# Fitting an antibody to a TF-B3 domain

This site on a TF-B3 domain-containing protein from Trifolium posed a mixed chemical problem. Aromatic and branched hydrocarbon side chains lay among serines, basic residues and exposed backbone, so an antibody had to cover greasy surface without stranding polar groups. All structures and outcomes here were computed, not measured, with each design judged at its predicted interface.

Target sequence: MHVPPYFVGDLSDELDDLAYTHDDRFFDLSCEKTLNYFDVSSGYLLLPFDGFGEYAFHQTCTSIKLVDDCGNVWFCSLISVTFPCKHFKIGGQWSRLVAARRLTVGSVITFGAQPDANNETLYLILDP

Starting antibody Fv: VH: QVQLVQSGAELKKPGASVKLSCKASGYTFTDFAVSWVKQATGQGLEWIGEIFPGINLVYYNEKFKGRATLTADKSTSTAYMELRSLRSEDSAVYFCARQLSAGRLDIWGTGTTVTVSS VL: DIQMTQSPSSLSASVGDRVTITCKASDHVFDDLAWYQQKPGQAPRLLISGASDLATGVPSRFSGSGTGKDYTLTISSLQPEDFATYYCQQSAGYTTTFGGGTKVEIK

Backbone model:
């Protein structure tokens, strides 16, 4: 009785190729949002100016990449809005991210950035 | 059947105001935005603004800010657009449209003609 | 505001022709680009959203392509009912803007 010296299809080797994990330092500045119907359905994600956007975004910035917790990159517009209050709208591929990750009303997302207003990327933790 | 029914034609003098209505049926009114679009005779399309009735959020084209007011009545599923201090260049057809997402206007009303003349 | 330059402003074509209409944006629109058809006396009708996503009930002869600032609507085989004016629309900027329109006429 002879056992082969190796397996074809070792499951652990296949799984190693797909792992992505955010660096914790991407979340030095963070914001948690529970998605409302607007965020899911309008094609825009709204983020607050106070406490997050004021430190995350340069006011002249018009684009942002979103990197989800699987490592997928989503190319988005970034719109600074002053009415009815200061906030930011994220458009572009946001609606595609919502569909691909099956986000719904009540989904909780944590956004990560650096507090230096030079972010070209936001990092997302998407709870199931 | 999803549809938007707009109010009838309006004839106004310069300096007056007009309030147009857009009644939605066949879908949950608070689920989508309503956009308003101007088209002067023989001209292209110009966005006025949009209202999100479910969260009572309104965005305006700067060109119309201060003269246009968008409102919605959730109990009657009706969006409104008021335009004040009318001028001759405000003569146009005004459309309302349901915004499916991110500027995607999938269902349109038939338009309301506004004529401003002295 | 992001300006949309649409070309040509008009064209004449025969039934069965391949028709191509272009829109150039003054800034990146991140595929937040839609195409509409409008016939005389009617409201616009959504054809394409998200640059390339065909709207419900729109025939497959319509297609959209492009990225960044440059976008194209193609009608692969023009039909008699395709006489209309076509508009592009961007929603990447604060102010939604439309192209100037392309009038498609049959020869």
């Amino acid at each position: 009785m002879h056992v082969p010296p190796y397996f074809v299809g070792d499951l652990s080797d296949e799984l190693d190729d797909l792992a992505y994990t955010h660096d914790d330092r991407f979340f030095d500045l963070s914001c948690e949002k529970t998605l409302n119907y607007f965020d899911v359905s309008s094609g825009y994600l709204l983020l607050p100016f106070d406490g997050f956007g004021e430190y995350a975004f340069h006011q002249t910035c018009t684009s942002i990449k979103l990197v989800d917790d699987c490592g997928n990159v989503w190319f988005c517009s970034l719109i600074s809005v002053t009415f009815p209050c200061k906030h930011f709208k994220i458009g572009g591929q946001w609606s595609r991210l919502v569909a691909a990750r099956r986000l719904t009303v009540g989904s909780v997302i944590t956004f990560g950035a650096q507090p230096d207003a030079n972010n070209e990327t936001l990092y997302l933790i998407l709870d199931p | 059947q999803v549809q938007l029914v707009q109010s009838g034609a309006e004839l106004k003098k310069p300096g007056a105001s007009v309030k147009l209505s857009c009644k939605a049926s066949g879908y949950t009114f608070t689920d989508f935005a309503v956009s308003w679009v101007k088209q002067a005779t023989g001209q292209g399309l110009e966005w006025i603004g949009e209202i999100f009735p479910g969260i009572n959020l309104v965005y305006y084209n700067e060109k119309f800010k201060g003269r246009a007011t968008l409102t919605a009545d959730k109990s009657t599923s009706t969006a409104y657009m008021e335009l004040r201090s009318l001028r001759s260049e405000d003569s146009a057809v005004y459309f309302c449209a349901r915004q499916l997402s991110a500027g995607r206007l999938d269902i349109w009303g038939t338009g309301t003609t506004v004529t401003v003349s002295s | 505001d992001i300006q949309m330059t649409q070309s040509p402003s008009s064209l004449s074509a025969s039934v069965g022709d391949r028709v191509t209409i272009t829109c150039k944006a003054s800034d990146h629109v991140f595929d937040d680009l839609a195409w509409y058809q409008q016939k005389p006396g009617q409201a616009p009708r959504l054809l394409i959203s998200g640059a390339s996503d065909l709207a419900t009930g729109v025939p497959s002869r319509f297609s959209g392509s492009g990225t960044g600032k440059d976008y194209t609507l193609t009608i692969s085989s023009l039909q008699p009912e395709d006489f209309a004016t076509y508009y592009c629309q961007q929603s990447a900027g604060y102010t939604t803007t439309f192209g100037g329109g392309t009038k498609v006429e049959i020869k």

Numbering ran sequentially along each chain. Each mutant was built on, and compared with, the best design so far, called the template.

## Heavy-chain Asp31 to Leu

Changing heavy-chain Asp31 to Leu ranked worse. Both side chains lay against target Tyr37 from CDR-H1, so the added hydrocarbon found no new partner. The contacts did not explain the decline.

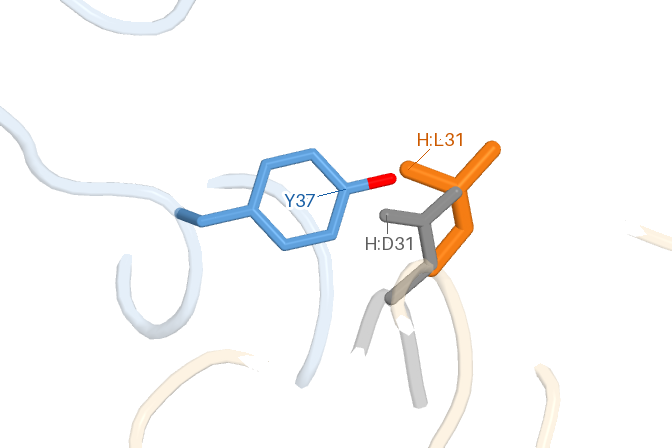
Heavy-chain Asp31 to Leu beside target Tyr37, with the old side chain gray, the new one orange and the target blue. In every panel, a dashed line is a polar contact in that particular model; the text counts only contacts that most of the models share.

## Light-chain Ser91 to Gly

Light-chain Ser91 to Gly, in CDR-L3, was predicted to be harmful. Its backbone hydrogen bond to target Tyr44 survived, so the cost may have come from glycine's flexibility or the missing hydroxyl.

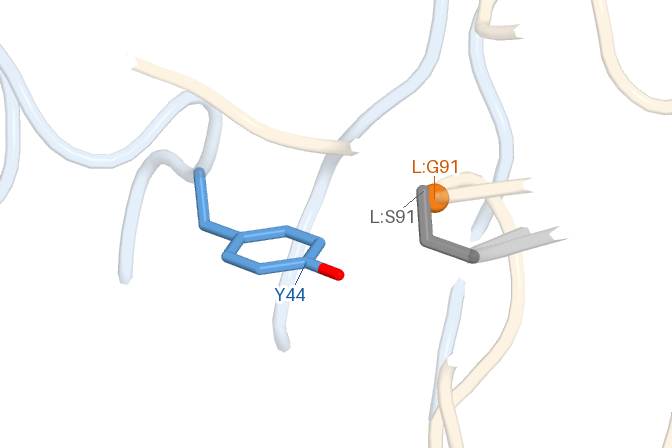
Light-chain Ser91 to Gly beside target Tyr44.

## Heavy-chain Ile55 to Val; light-chain Phe30 to Met and Tyr94 to Asp

The mutant combining heavy-chain Ile55 to Val with light-chain Phe30 to Met and Tyr94 to Asp ranked worse. The valine kept target Phe38 and added Tyr37. However, the methionine only grazed target Ser63, Cys76 and Ser77, where the ring had rested, and the aspartate scarcely reached target Ile79 and Val81, hydrophobic partners ill suited to a charge. Lost packing may have outweighed gains that included a salt bridge from light-chain Asp31 to target Arg96.

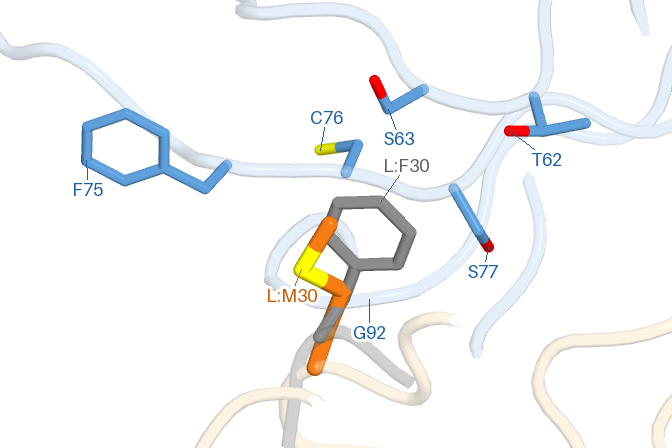
Light-chain Phe30 to Met near target Ser63, Cys76 and Ser77.

## Heavy-chain Ser101 to Thr

Heavy-chain Ser101 to Thr was predicted to be tolerated, without improving on the template. This CDR-H3 residue traded contact with target Ser42 for a hydrogen bond to the target's Gly43 backbone, apparently an even exchange.

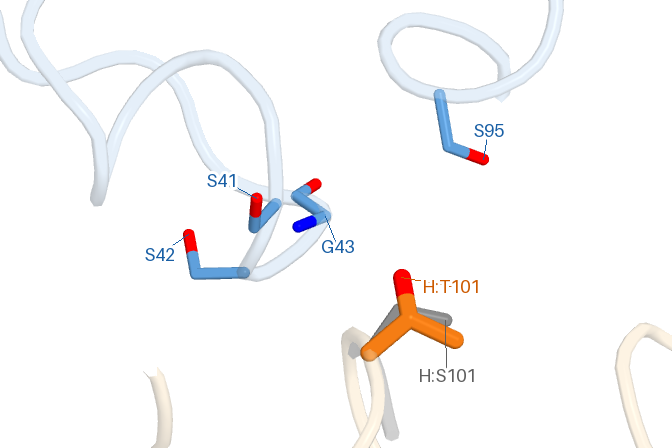
Heavy-chain Ser101 to Thr near target Ser42 and Gly43.

## Heavy-chain Asp31 to Leu; light-chain Tyr94 to Leu and Thr96 to Trp

Together, heavy-chain Asp31 to Leu and light-chain Tyr94 to Leu and Thr96 to Trp ranked level with the template and were not kept. The leucines preserved their predecessors' contacts. The tryptophan stretched from CDR-L3 to lie against target Tyr44 and hydrogen-bond to it, whereas threonine had no steady partner. Heavy-chain Glu50 also gained a salt bridge to target Lys89. Since the heavy-chain substitution was harmful alone, the light-chain pair may have offset it.

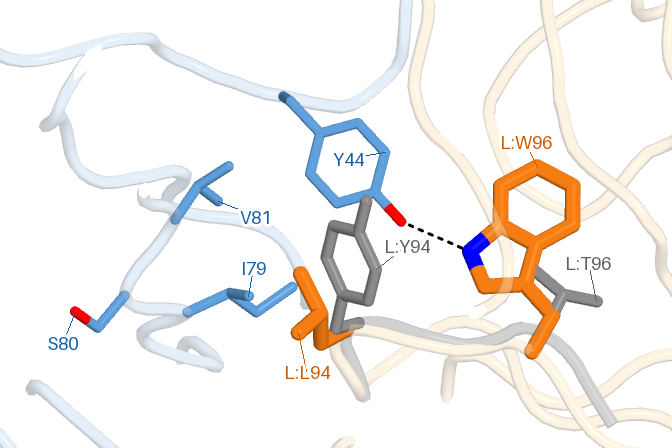
Light-chain Tyr94 to Leu and Thr96 to Trp near target Tyr44, Ile79 and Val81.

## Heavy-chain Asp31 to Ser and Ala102 to Val; light-chain Tyr94 to Phe

Heavy-chain Asp31 to Ser and Ala102 to Val, with light-chain Tyr94 to Phe, were predicted to be damaging. The serine only brushed target Tyr37. The valine kept the backbone hydrogen bond to target Ser42 and added contact with Gly43 and Tyr44, while the phenylalanine still covered target Ile79 and Val81. The serine's looser fit was a plausible cause, though not isolated.

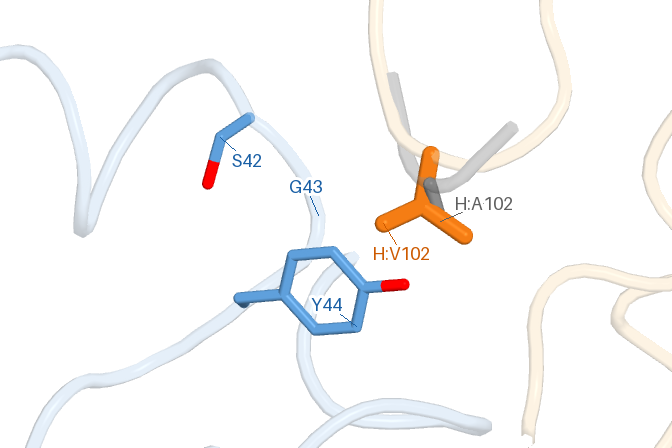
Heavy-chain Ala102 to Val near target Ser42, Gly43 and Tyr44.

## Heavy-chain Tyr59 to Ala

With heavy-chain Tyr59 changed to Ala, the design ranked far worse. This CDR-H2 tyrosine had nestled against target Val81, His87 and Lys89 and hydrogen-bonded to the histidine. The mutant could not be placed reliably on the target, suggesting that the ring and its hydroxyl formed an anchor that a methyl group could not replace.

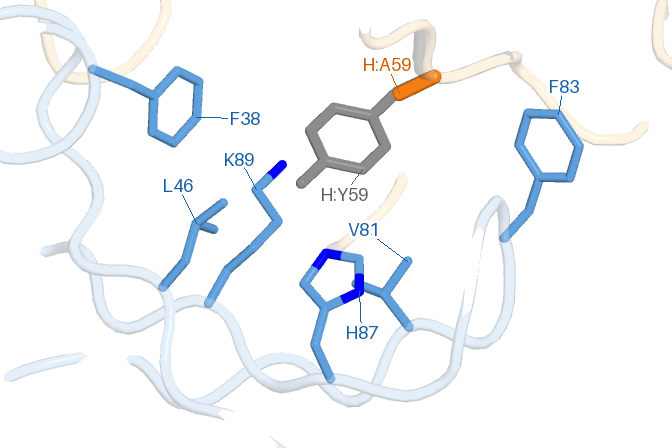
Heavy-chain Tyr59 to Ala, laid onto the template's pose, near target Val81, His87 and Lys89.

## Heavy-chain Asp31 to Val; light-chain Phe30 to His

Pairing heavy-chain Asp31 to Val with light-chain Phe30 to His was predicted to be severely damaging. No trustworthy binding arrangement emerged. A smaller, more polar ring in CDR-L1 may have fitted poorly over target Ser63, Cys76 and Ser77, but the change beside target Tyr37 could also have contributed.

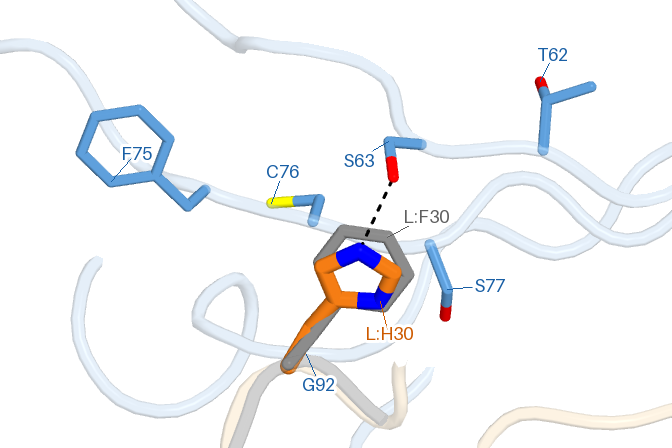
Light-chain Phe30 to His with target Ser63, Cys76 and Ser77.

## Heavy-chain Pro53 to Ala; light-chain Tyr94 to Leu and Thr96 to Trp

Heavy-chain Pro53 to Ala, with light-chain Tyr94 to Leu and Thr96 to Trp, ranked better, and this mutant became the template. The leucine retained target Ile79 and Val81, a natural match for hydrocarbon, and the tryptophan added a hydrogen bond to target Tyr44. Neither proline nor alanine steadily touched the target, but neighbouring heavy-chain Phe52 gained contact with target Tyr37, perhaps because CDR-H2 adjusted. No single substitution could be credited.

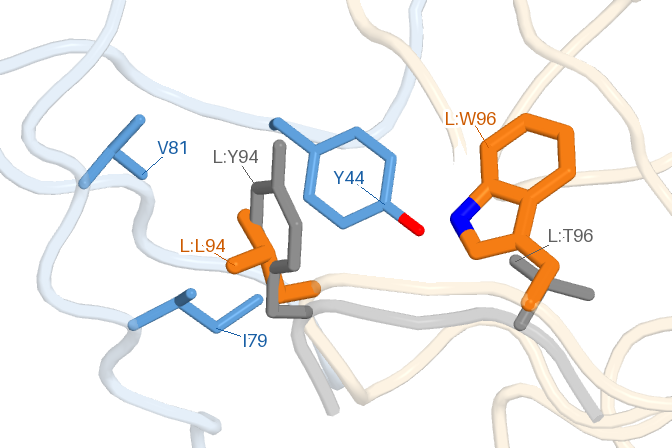
Light-chain Tyr94 to Leu and Thr96 to Trp beside target Tyr44, Ile79 and Val81.

## Heavy-chain Tyr59 to Phe and Ala102 to Thr; light-chain Asp53 to Glu

The mutant carrying heavy-chain Tyr59 to Phe and Ala102 to Thr, plus light-chain Asp53 to Glu, ranked far worse. Its placement was too uncertain to assign contacts. Phenylalanine lacked the hydroxyl for bonding to target His87, a possible cause, although the substitutions beside target Ser42 and Arg96 could not be excluded.

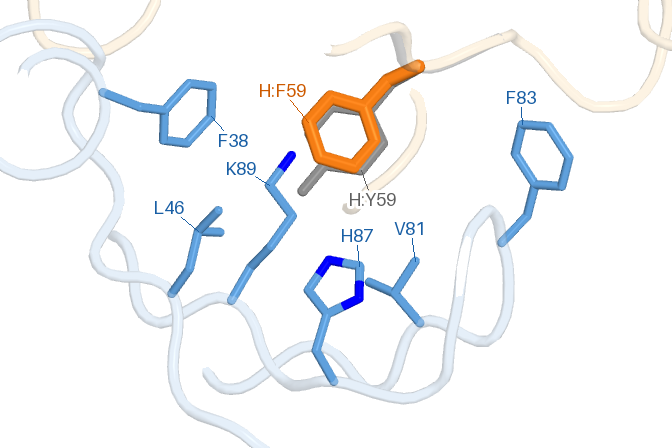
Heavy-chain Tyr59 to Phe, laid onto the template's pose, near target Phe38, His87 and Lys89.

## Heavy-chain Phe32 to Arg and Ser101 to Thr

Heavy-chain Phe32 to Arg with Ser101 to Thr was predicted to be advantageous, and both entered the template. The arginine skimmed target Ser41, whereas phenylalanine had made no steady contact, and the threonine again bonded to the target's Gly43 backbone. Threonine alone had been neutral in an earlier template, which hinted at a role for the arginine or the combination.

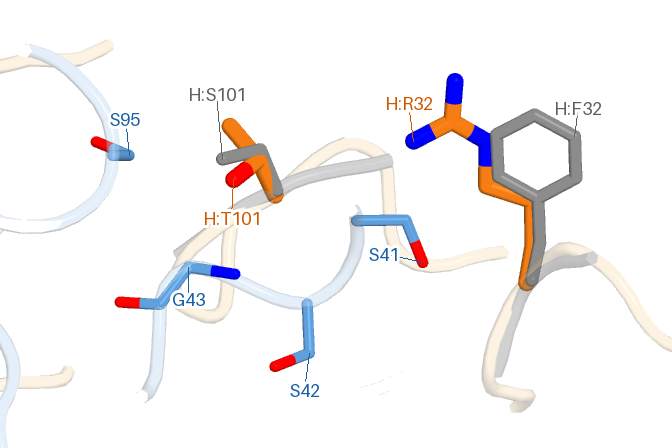
Heavy-chain Phe32 to Arg and Ser101 to Thr with target Ser41, Ser42 and Gly43.

## Heavy-chain Leu100 to Phe

Heavy-chain Leu100 to Phe was predicted to be harmless but no better, so the template stood. Both CDR-H3 side chains made only glancing contact with target Ser41, apparently leaving the larger ring little to cover.

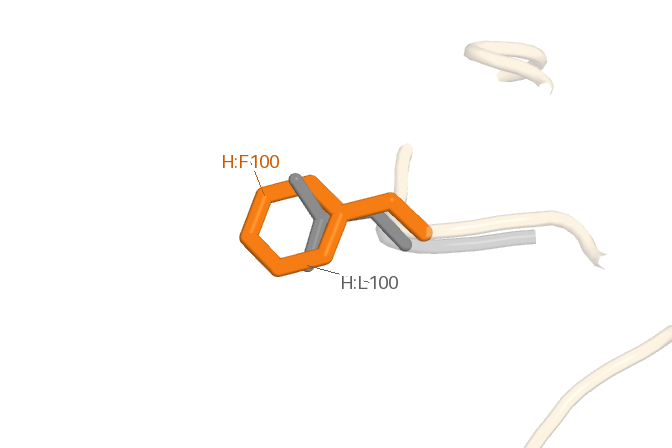
Heavy-chain Leu100 to Phe, with no target residue close enough to draw.

## Heavy-chain Arg32 to Glu and Thr101 to Asp

Changing heavy-chain Arg32 to Glu and Thr101 to Asp ranked worse. The glutamate had no steady target partner, and the aspartate rested against target Ser42 without the bond to Gly43. A carboxylate cannot donate a hydrogen bond as a hydroxyl can, and is costly to strip of water, which may explain the decline.

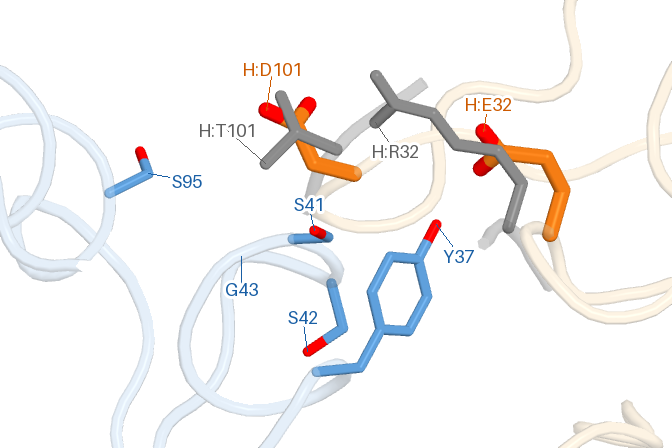
Heavy-chain Arg32 to Glu and Thr101 to Asp with target Ser41, Ser42 and Gly43.

## Heavy-chain Leu57 to Ile

Heavy-chain Leu57 to Ile, in CDR-H2, ranked about the same and was not carried forward. The isomer kept target Phe38 but lost Pro84, and heavy-chain Tyr60 parted from target Phe83. Those loop contacts seemed to matter little.

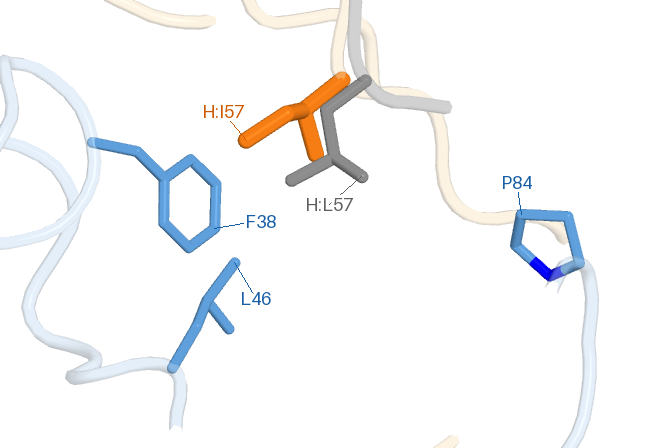
Heavy-chain Leu57 to Ile near target Phe38 and Pro84.

## Heavy-chain Tyr59 to Ile and Gly103 to Asp; light-chain Asp27 to Glu

Heavy-chain Tyr59 to Ile and Gly103 to Asp, alongside light-chain Asp27 to Glu, were predicted to be very harmful. The complex could not be modelled with confidence. Isoleucine could not reproduce tyrosine's hydrogen bond to target His87, a likely cost. The other two positions had made only faint contact, though replacing glycine could also have strained CDR-H3.

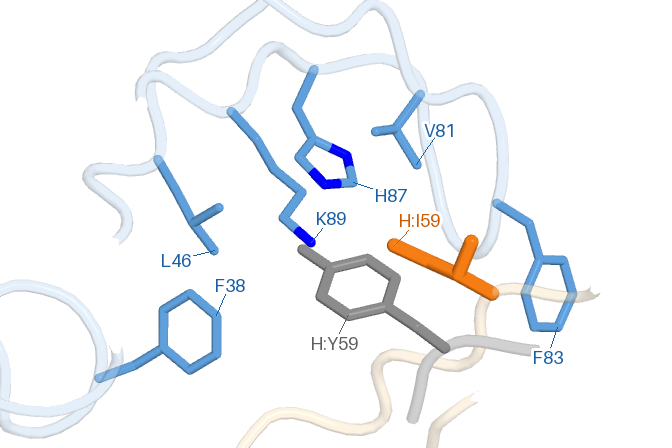
Heavy-chain Tyr59 to Ile with target Phe38, His87 and Lys89.

## Heavy-chain Arg104 to Ala

Heavy-chain Arg104 to Ala ranked better and was kept. Neither CDR-H3 residue steadily touched the target, and heavy-chain Thr101 even lost its bond to target Gly43, so the contacts did not account for the gain.

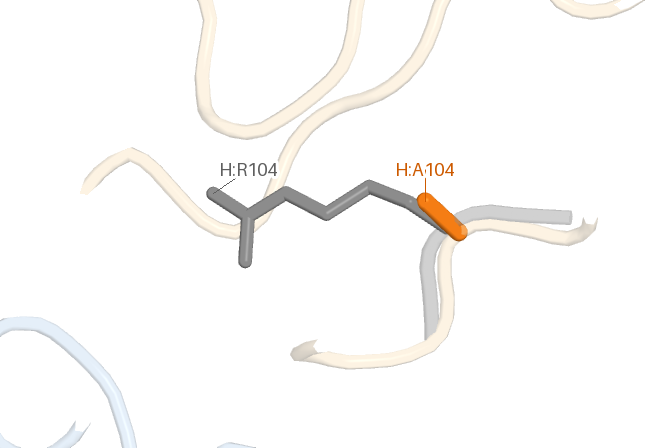
Heavy-chain Arg104 to Ala, with no target residue close enough to draw.

## The resulting design

The best design ranked far better than the start, with a confidently predicted interface. It carried heavy-chain Phe32 to Arg, Pro53 to Ala, Ser101 to Thr and Arg104 to Ala, plus light-chain Tyr94 to Leu and Thr96 to Trp.

Final sequence: VH: QVQLVQSGAELKKPGASVKLSCKASGYTFTDRAVSWVKQATGQGLEWIGEIFAGINLVYYNEKFKGRATLTADKSTSTAYMELRSLRSEDSAVYFCARQLTAGALDIWGTGTTVTVSS VL: DIQMTQSPSSLSASVGDRVTITCKASDHVFDDLAWYQQKPGQAPRLLISGASDLATGVPSRFSGSGTGKDYTLTISSLQPEDFATYYCQQSAGLTWTFGGGTKVEIK

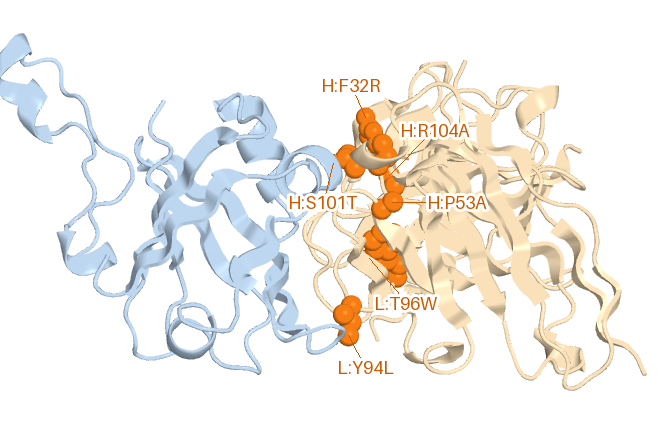
The final complex, with the target pale blue, the antibody pale orange and substituted side chains as orange spheres.

## What the predictions favored

In the heavy chain, the predictions favored Tyr59 against target Val81, His87 and Lys89; every mutant lacking it ranked far worse. Hydrophobic heavy-chain residues 52, 55 and 57 surrounded target Phe38, heavy-chain Asp31 was preferred beside target Tyr37, and heavy-chain Gln99 and Ala102 bonded to the target's Ser42 backbone. Also favored in that chain were Arg32 with Thr101, and alanine over arginine at 104.

In the light chain, they favored aromatic Phe30 over target Cys76 and its neighbours, a hydrophobic residue at 94 for target Ile79 and Val81, and, in combination, Trp96 against target Tyr44. Light-chain Ser91, Asp32 and Asp53 supplied polar links to target Tyr44, Gly92 and Arg96, respectively.

The predictions argued against replacing heavy-chain Tyr59 or Asp31, or putting glycine at light-chain 91. On weaker evidence from combined substitutions, they also disfavored losing light-chain Phe30 and placing acids at light-chain 94 or heavy-chain 32 and 101.